# Side-chain changes in a minibinder against a bacterial alpha-2-macroglobulin MG10 domain-containing protein

Target, from Bacteroidota (possibly one domain of the protein): MSLKREYYLEKITPSGKKLDPINDGNILKTGDVVIVRLVLECDRNLEYVHLKDMRPASFEPMQTLSGYFYKDGLGYYGETKDASYNFFFDYMPRGKYVLEYSLRVSQKGTFSTGISTLQCMYAPEFNAHAQGMMIKVK

Starting minibinder, 63 residues: GRPLTLDITEEEFQRLFQLYFRFSFALLDVIQDPDTDLTPEEIAEIRRIKHALGEALRAWGDQ

Co-folded model of the target and the binder:
């Protein structure tokens, strides 16, 4: 299994929405909208998978926080916690999946994103993670 | 056996998926419980039923 996390700054242009990658050198502003993209890949069918995506304290959720979802062949329970968003999958077919959600930047400062972790709940030795980065908000 | 095919609305699918999901995770609790009074054969049968329901729901959801 593998996990990648990408952050994008959403911009509204005359031609529509544009997503600009966010890297360590970028400076955000309060009110900015950030798209979190989680790219998952499984080389086998898995049961009972947990994805925990930590978020910086300066980022706040923009969508329905907790609930059941079925999207793109993947069924899950999504759960918002104080510092993370969690996905619980009862079954994950072999394949590649892209999950996205939106956050709004609400505080100035320098914040860690924390890490993202993907693991099999009854066999946690099967895991993957995405490294954190530092985010600056002015 | 006879394939399970669901003739349901989107609203019924969403409700049924929620119930199925709760059942699936309750089964995980049983699988991981060393004090369960279910036999391995009973667990295997329940797991087979869960997989069949899951397959039917995924087939509906992928339409």
């Amino acid at each position: 299994m593998s996990l990648k996390r990408e952050y994008y700054l959403e911009k509204i242009t005359p031609s529509g929405k544009k997503l600009d990658p966010i890297n360590d050198g970028n400076i955000l502003k309060t009110g900015d909208v950030v798209i979190v993209r989680l790219v998952l890949e499984c080389d086998r069918n898995l049961e009972y998978v947990h994805l925990k995506d930590m978020r910086p304290a300066s980022f706040e959720p923009m969508q329905t926080l907790s609930g059941y979802f079925y999207k793109d062949g993947l069924g899950y329970y999504g759960e918002t916690k104080d510092a993370s968003y969690n996905f619980f999958f009862d079954y994950m077919p072999r394949g590649k999946y892209v999950l996205e959600y939106s956050l709004r930047v609400s505080q100035k400062g320098t914040f860690s994103t924390g890490i993202s972790t993907l693991q099999c709940m009854y066999a946690p030795e099967f895991n993957a993670h995405a490294q954190g980065m530092m985010i600056k908000v002015k | 056996g006879r394939p399970l095919t669901l003739d349901i609305t989107e609203e019924e699918f969403q409700r049924l998926f929620q119930l199925y999901f709760r059942f699936s995770f309750a089964l995980l609790d049983v699988i991981q419980d060393p004090d369960t009074d279910l036999t391995p054969e009973e667990i295997a049968e329940i797991r087979r039923i869960k997989h069949a329901l899951g397959e039917a729901l995924r087939a509906w959801g992928d339409q």

The site is rich in aromatic residues. The target's strands supply Tyr48, Tyr68, Tyr70, Gly75, Tyr76, Tyr77, Phe88 and Phe89, and its loops add Glu47, Asp90, Tyr91, Met121 and Tyr122. Two binder helices lie against this surface.

All structures and binding outcomes are computed predictions rather than measurements. Each design modifies the running best, initially the starting minibinder, and residues belong to the binder unless assigned to the target.

## Helix 1 at the target's Tyr48 and Phe88

The first design carries p.Arg22Glu + p.Phe25Ile. Arg22 hydrogen-bonds to target Tyr68, while Phe25 rests against target Tyr48, Phe88, Phe89, Asp90 and Met121. For this pair, the predicted binding verdict is strongly unfavorable. No reliable binding pose emerges. Isoleucine probably cannot cover the surface that the phenyl ring spans, although the charge reversal may also contribute.

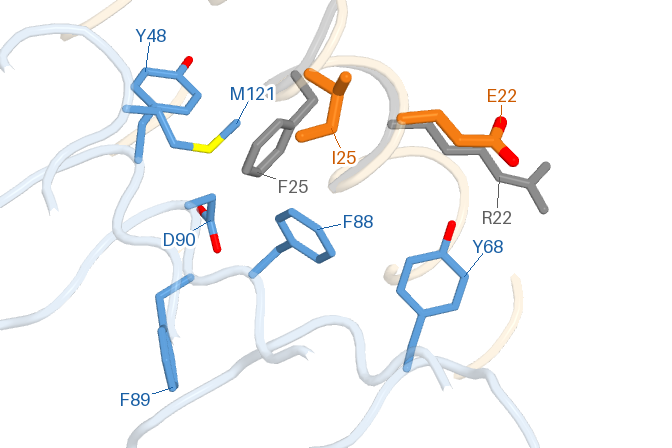
Close-up of p.Arg22Glu + p.Phe25Ile, with old side chains in gray, new ones in orange, and target residues including Tyr48, Tyr68 and Phe88 in blue. These views use one predicted model apiece and draw its polar contacts as dashes; the discussion ignores those that don't recur across predictions.

In p.Phe25Val + p.Asp62Leu, the same ring is replaced along with Asp62 of helix 2, which hydrogen-bonds to target Tyr70. Once these changes are introduced, the modelled interaction weakens sharply. The binder's placement becomes uncertain, plausibly because valine is too small for the aromatic patch and a leucine side chain cannot form the hydrogen bond.

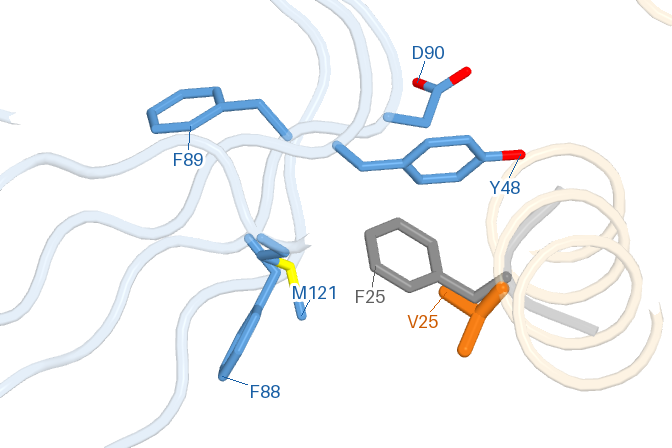
The p.Phe25Val change, overlaid on the earlier pose, beside target Tyr48, Phe88 and Phe89.

The combination p.Gln18Ser + p.Phe25Pro alters Phe25 together with Gln18, which lies against target Tyr68. In essence, it pushes predicted binding far downward. No dependable complex is obtained. Proline removes the aromatic ring and, lacking a backbone amide hydrogen, probably also disturbs helix 1.

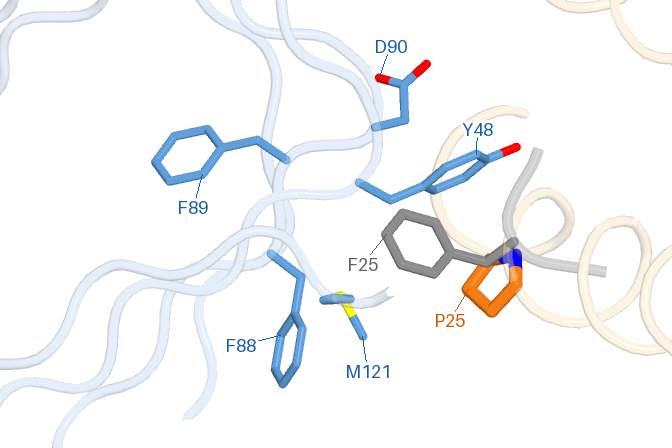
The p.Phe25Pro change, superposed on the earlier pose, with target Tyr48, Phe88 and Met121.

## Both helices along the target's Asp90, Tyr68 and Tyr70

The next design is p.Leu27Val + p.Lys50His. Leu27 on helix 1 only grazes target Tyr48, whereas Lys50 on helix 2 forms salt bridges with target Glu47 and Asp90. The pair can be called a loser for predicted binding, by a wide margin. The binder adopts a different pose, with Val27 against target Met121 and His50 against target Tyr48, Met121 and Tyr122, hydrogen-bonding to the last. Histidine is shorter and mostly neutral, so an electrostatic anchor may have been released.

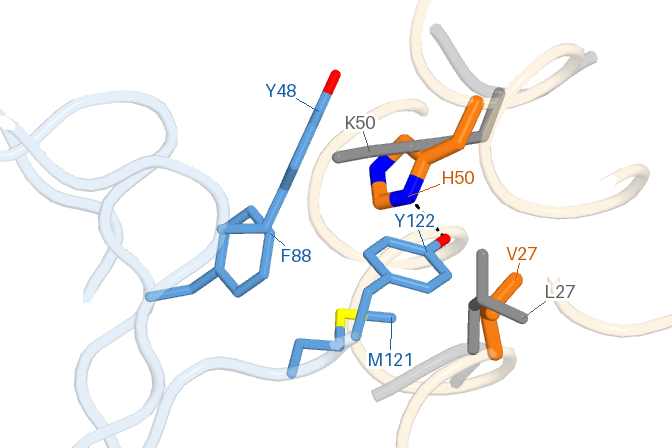
The p.Leu27Val + p.Lys50His changes near target Tyr48, Met121 and Tyr122, with the old binder overlaid on the new pose.

In p.Phe17Asn + p.Arg58Leu, the outgoing Phe17 of helix 1 covers target Tyr68, Tyr70 and Gly75, and Arg58 of helix 2 lies along target Tyr70 and Tyr91. Placed in the running best, the pair appears highly unfavorable to computed binding. The pose is unresolved. Phenyl and guanidinium groups both offer flat faces to tyrosine rings, and losing either could be responsible.

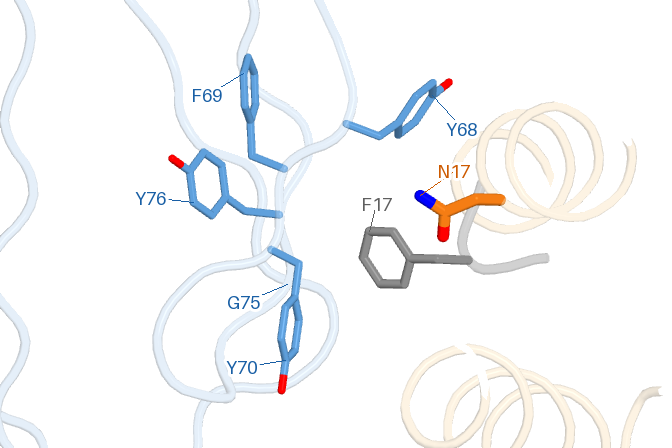
The p.Phe17Asn change beside target Tyr68, Tyr70 and Gly75.

Here p.Gln18Glu + p.Phe21Met is examined, both on helix 1. Gln18 contacts target Tyr68, and Phe21 contacts target Tyr68, Tyr76, Tyr77, Phe88 and Asp90. Predicted binding is enhanced, and both changes enter the running best. Glu18 stays against target Tyr68, and Arg22 now packs there too. Met21 retains target Tyr68, Tyr76 and Asp90 but gives up the other partners. Flexible methionine may settle among the aromatic rings more easily than phenylalanine, and Glu18 may steady the helix by pairing with Arg22 one turn away. The two contributions cannot be separated.

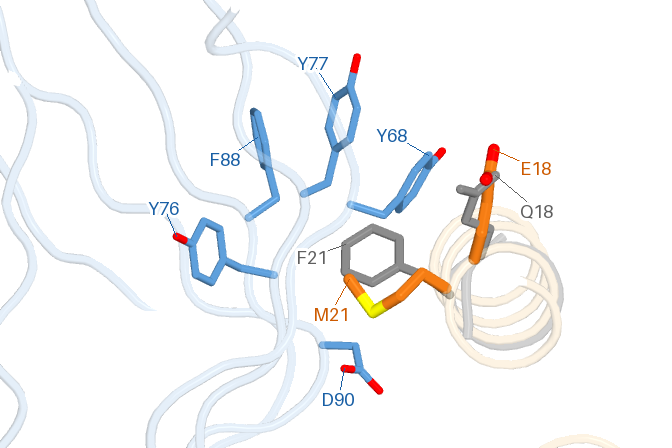
The p.Gln18Glu + p.Phe21Met changes among target Tyr68, Tyr76, Tyr77, Phe88 and Asp90.

The design p.Phe13Arg + p.Arg58His replaces Phe13 of helix 1, which touches target Tyr70, and Arg58, which touches target Tyr70 and Tyr91. The computed verdict on binding is strongly unfavorable. Arg13 finds no stable partner, and His58 merely brushes target Tyr70. Phe17 also leaves that tyrosine, and His51 leaves target Glu47. New contacts from Ile31 and Arg47 to target Tyr122, and an Arg22 hydrogen bond to target Tyr68, apparently cannot make up for the lost packing.

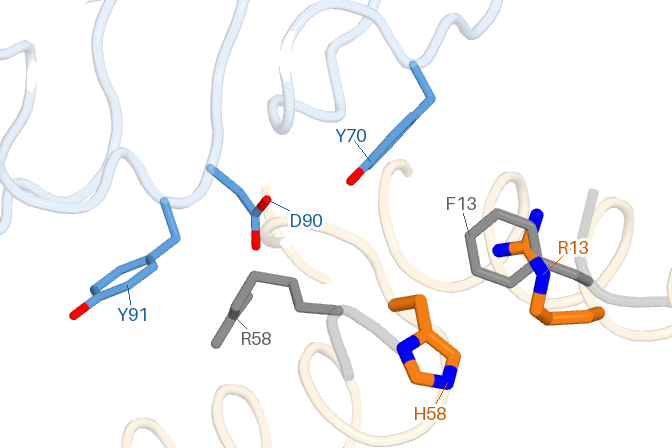
The p.Phe13Arg + p.Arg58His changes with target Tyr70, Asp90 and Tyr91.

With p.Phe13Met + p.Glu18Gly, the residues replaced are those resting on target Tyr70 and Tyr68, respectively. Once both changes are in place, the predicted interaction weakens greatly. No trustworthy pose is available for reading contacts. Glycine may loosen helix 1, and methionine may be a poor substitute for ring-to-ring packing at position 13.

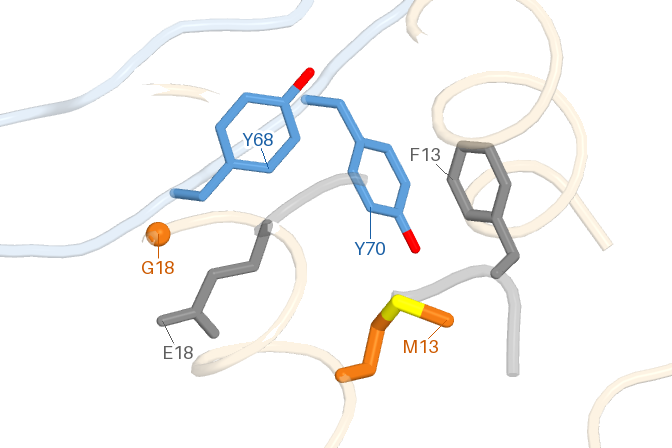
The p.Phe13Met + p.Glu18Gly changes beside target Tyr68 and Tyr70.

The changes p.Arg22Lys + p.Phe25Leu affect Arg22, which lies on target Tyr68, and Phe25, which spans the patch around target Tyr48 and Phe88. Overall, they drive modelled binding steeply downward. Lys22 preserves the packing of arginine, but Leu25 loses all of the ring's partners and touches only target Tyr77. This suggests that hydrophobicity alone is insufficient at position 25, consistent with the isoleucine, valine and proline designs.

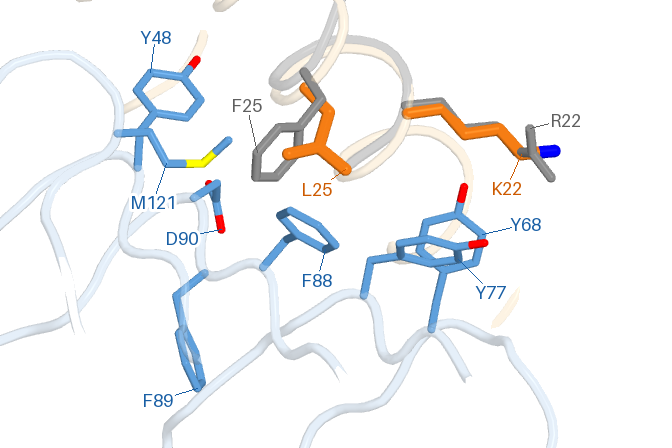
The p.Arg22Lys + p.Phe25Leu changes with target Tyr48, Tyr68, Tyr77 and Phe88.

In p.Tyr20Trp + p.Arg22His, the original Tyr20 of helix 1 both packs against and hydrogen-bonds to target Asp90, while Arg22 contacts target Tyr68. This design counts as a heavy loser in predicted binding. Trp20 keeps the packing without the hydrogen bond, and His22 packs against and hydrogen-bonds to target Tyr68. Arg47 and His51 gain contacts with target Tyr122 and Tyr91, respectively. Loss of the hydroxyl bond to the carboxylate is a plausible cause, as is loss of the positive charge at position 22.

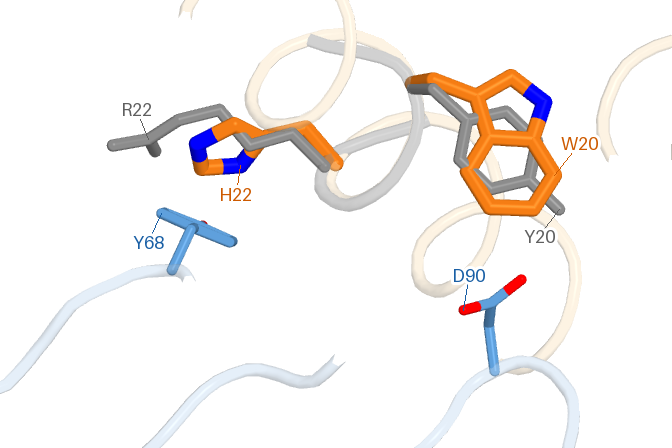
The p.Tyr20Trp + p.Arg22His changes next to target Tyr68 and Asp90.

## The flanks at the target's Tyr70 and Tyr122

The pair p.Phe17Ala + p.Leu28Met acts on helix 1, where Phe17 currently covers target Tyr70 and Gly75, and Leu28 meets target Tyr48, Met121 and Tyr122. In the running best, it seems very unfavorable to predicted binding. Ala17 no longer reaches target Gly75, Met28 loses target Met121, and His51 shifts from target Glu47 to target Tyr91. Thinner packing on both flanks probably underlies the decline.

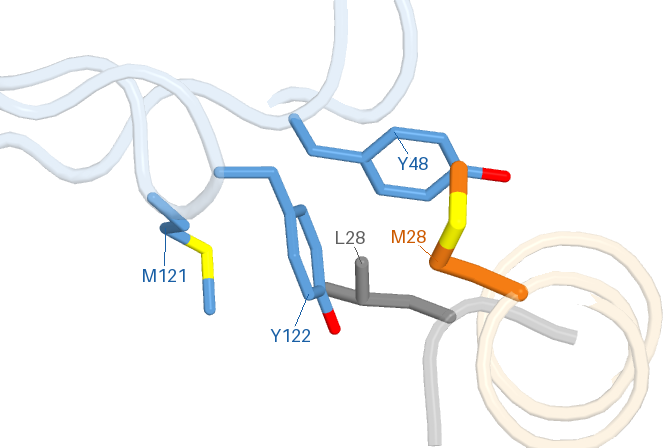
The p.Leu28Met change beside target Tyr48, Met121 and Tyr122.

Here p.Arg2Pro + p.Gly61Ala is considered. Arg2 sits in a loop without lasting target contact, and Gly61 on helix 2 only skims target Tyr70. Computed binding is enhanced, and both changes are carried forward. Ala61 now rests against target Tyr70, while Pro2 remains unengaged. The added methyl group probably fills a small gap, and alanine favors a helix more than glycine does. An indirect contribution from a stiffer loop cannot be excluded.

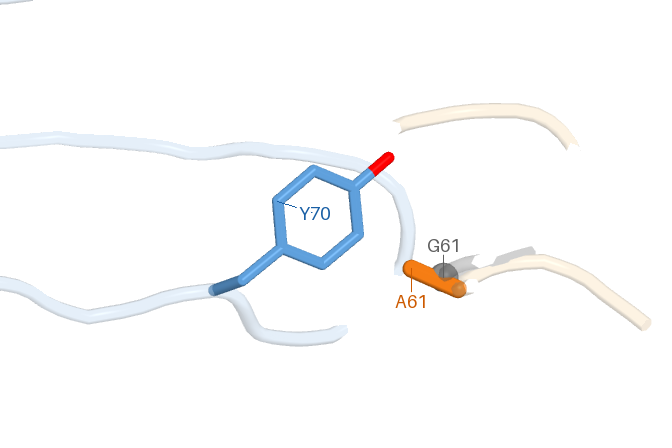
The p.Gly61Ala change next to target Tyr70.

In p.Gln32Leu + p.Arg47His, the outgoing Gln32 of helix 1 lightly touches target Met121 and Tyr122, and Arg47 of helix 2 forms a salt bridge with target Glu47. The predicted binding verdict is about neutral, and the running best is retained. Leu32 lies against target Tyr122, His47 hydrogen-bonds to target Glu47, and Met21 gains target Tyr77. Either a hydrogen bond suffices at position 47, or the added packing offsets the lost salt bridge.

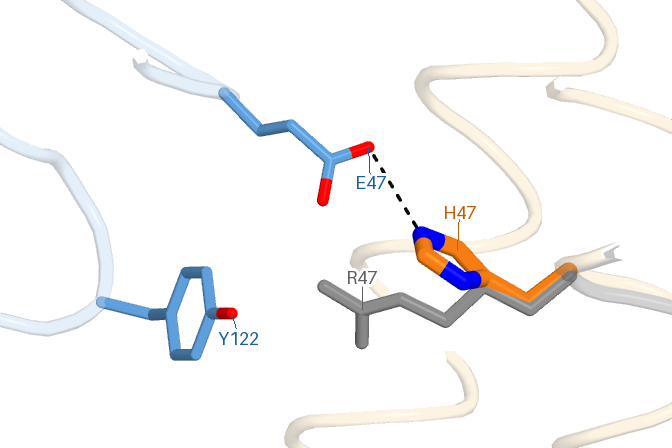
The binder's p.Arg47His change with target Glu47 and Tyr122.

The design p.Leu28Phe + p.Arg58Trp replaces Leu28, now against target Tyr48 and Met121, and Arg58, against target Tyr70 and Tyr91. Once these rings are introduced, the modelled interaction weakens severely. Phe28 keeps its partners and, like Gln32, gains target Tyr122. Trp58 trades target Tyr91 for target Gly75, and Asp62 stops packing against target Tyr70. The contacts do not readily explain so large a drop, though the bulkier rings may crowd the interface.

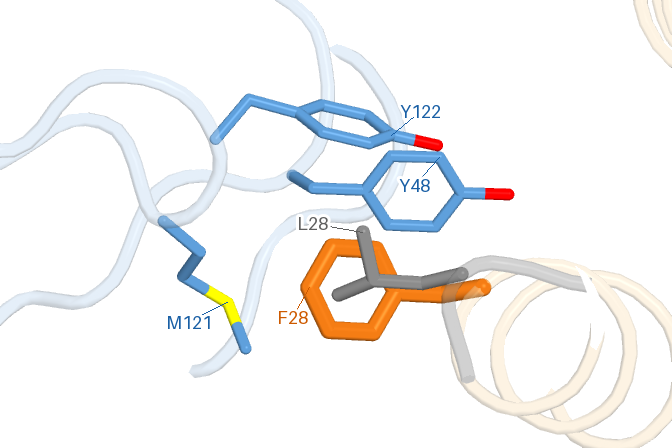
The p.Leu28Phe change among target Tyr48, Met121 and Tyr122.

With p.Phe17Tyr + p.Glu18Lys, a hydroxyl is added to the ring covering target Tyr68, Tyr70 and Gly75, and the charge beside target Tyr68 is reversed. On balance, this pushes predicted binding downward. Tyr17 retains only target Tyr70, while Lys18 still touches target Tyr68. Met21 exchanges target Asp90 for target Gly75, and Asp62 disengages from target Tyr70. The hydroxyl may displace the ring, and Lys18 may repel Arg22.

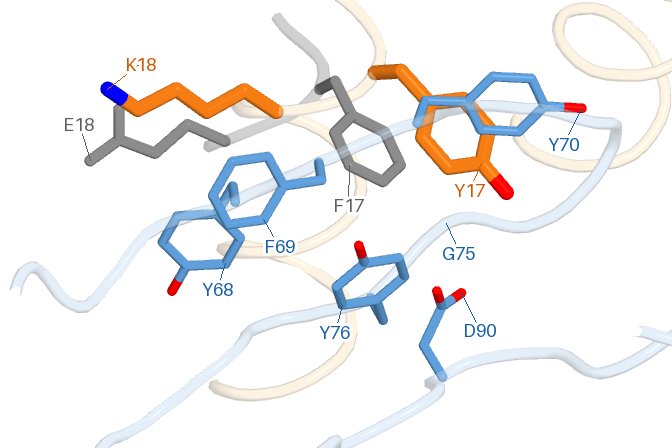
The p.Phe17Tyr + p.Glu18Lys changes with target Tyr68, Tyr70, Gly75 and Asp90.

The pair p.Gln32His + p.His51Leu alters Gln32, at the fringe of target Met121 and Tyr122, and His51 of helix 2, which lies against target Glu47 and hydrogen-bonds to it. It is best described as a loser for predicted binding. His32 contacts target Tyr122, Leu51 moves to target Tyr91, and Asp62 loses its packing against target Tyr70. Leucine offers the carboxylate no hydrogen-bond donor, which probably outweighs the new contacts.

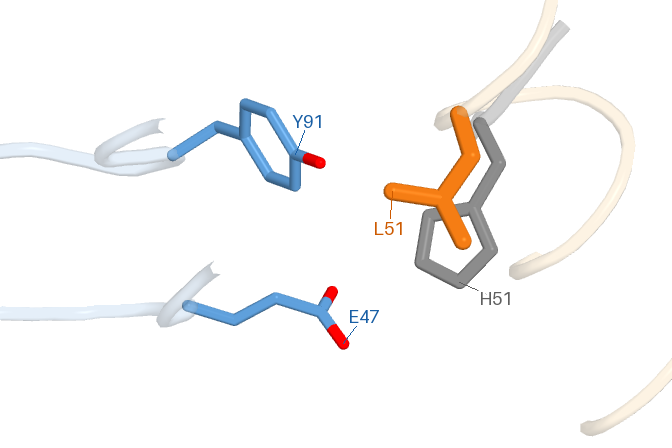
The p.His51Leu change near target Glu47 and Tyr91.

In p.Phe17Trp + p.Asp62Gly, Phe17 starts against target Tyr68, Tyr70 and Gly75, and Asp62 both touches and hydrogen-bonds to target Tyr70. Placed in the running best, these changes appear strongly unfavorable to modelled binding. Trp17 gains a hydrogen bond to the backbone of target Phe69 but leaves target Tyr68, and Gly62 makes no persistent contact. The larger ring may fit less well, and its new bond apparently does not compensate for the losses.

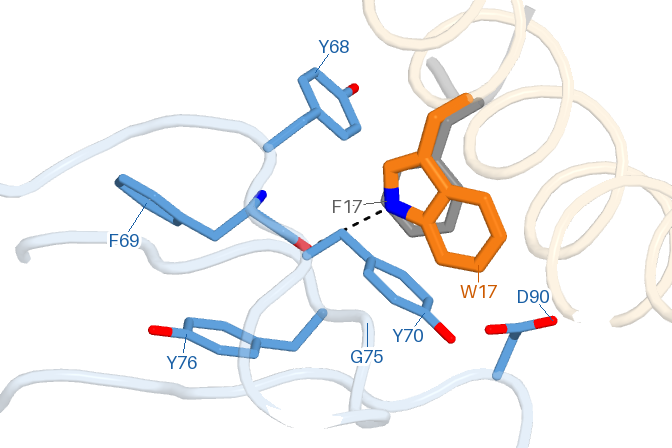
The p.Phe17Trp change beside target Tyr68, Phe69, Tyr70 and Gly75.

## The whole interface

The overall best design carries p.Arg2Pro + p.Gln18Glu + p.Phe21Met + p.Gly61Ala. It is predicted to bind far better than the starting minibinder, and its interface is modelled with confidence.

Final sequence: GPPLTLDITEEEFQRLFELYMRFSFALLDVIQDPDTDLTPEEIAEIRRIKHALGEALRAWADQ

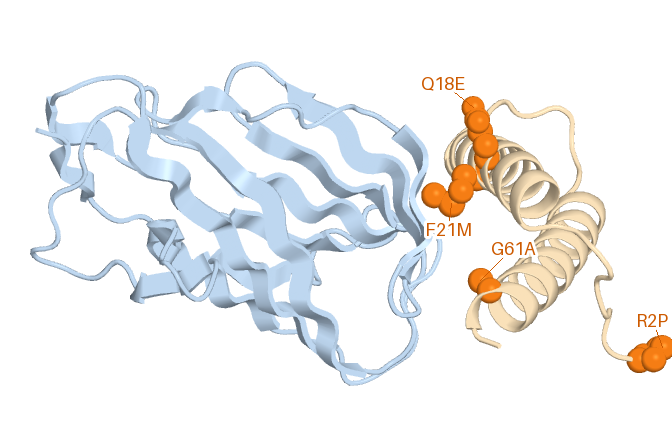
The final complex, with the target in pale blue, the binder in pale orange, and side chains that differ from the start as orange spheres.

Because all changes come in pairs, preferences at single positions are inferences. On helix 1, the predictions favor Phe25 over target Tyr48, Phe88 and Phe89, Phe13 and Phe17 at target Tyr70, and Leu28 beside target Met121. They also favor flexible Met21 together with acidic Glu18 near target Tyr68. From helix 2, Arg58, Asp62 and the small Ala61, introduced alongside Pro2, complete the packing around target Tyr70.

At the target's acidic loop residues, the predictions favor hydrogen-bond donors and positive charge: Tyr20 and Ser24 for target Asp90, His51 for target Glu47, and Lys50 bridging both. Binder positions 32 and 47 show some latitude, accepting leucine and histidine together. The predictions argue against aliphatic replacements for Phe25, smaller or larger residues at position 17, bulky rings at positions 28 and 58 together, glycine at helical contact positions, and exchanging hydrogen bonds to the target's carboxylates for packing alone.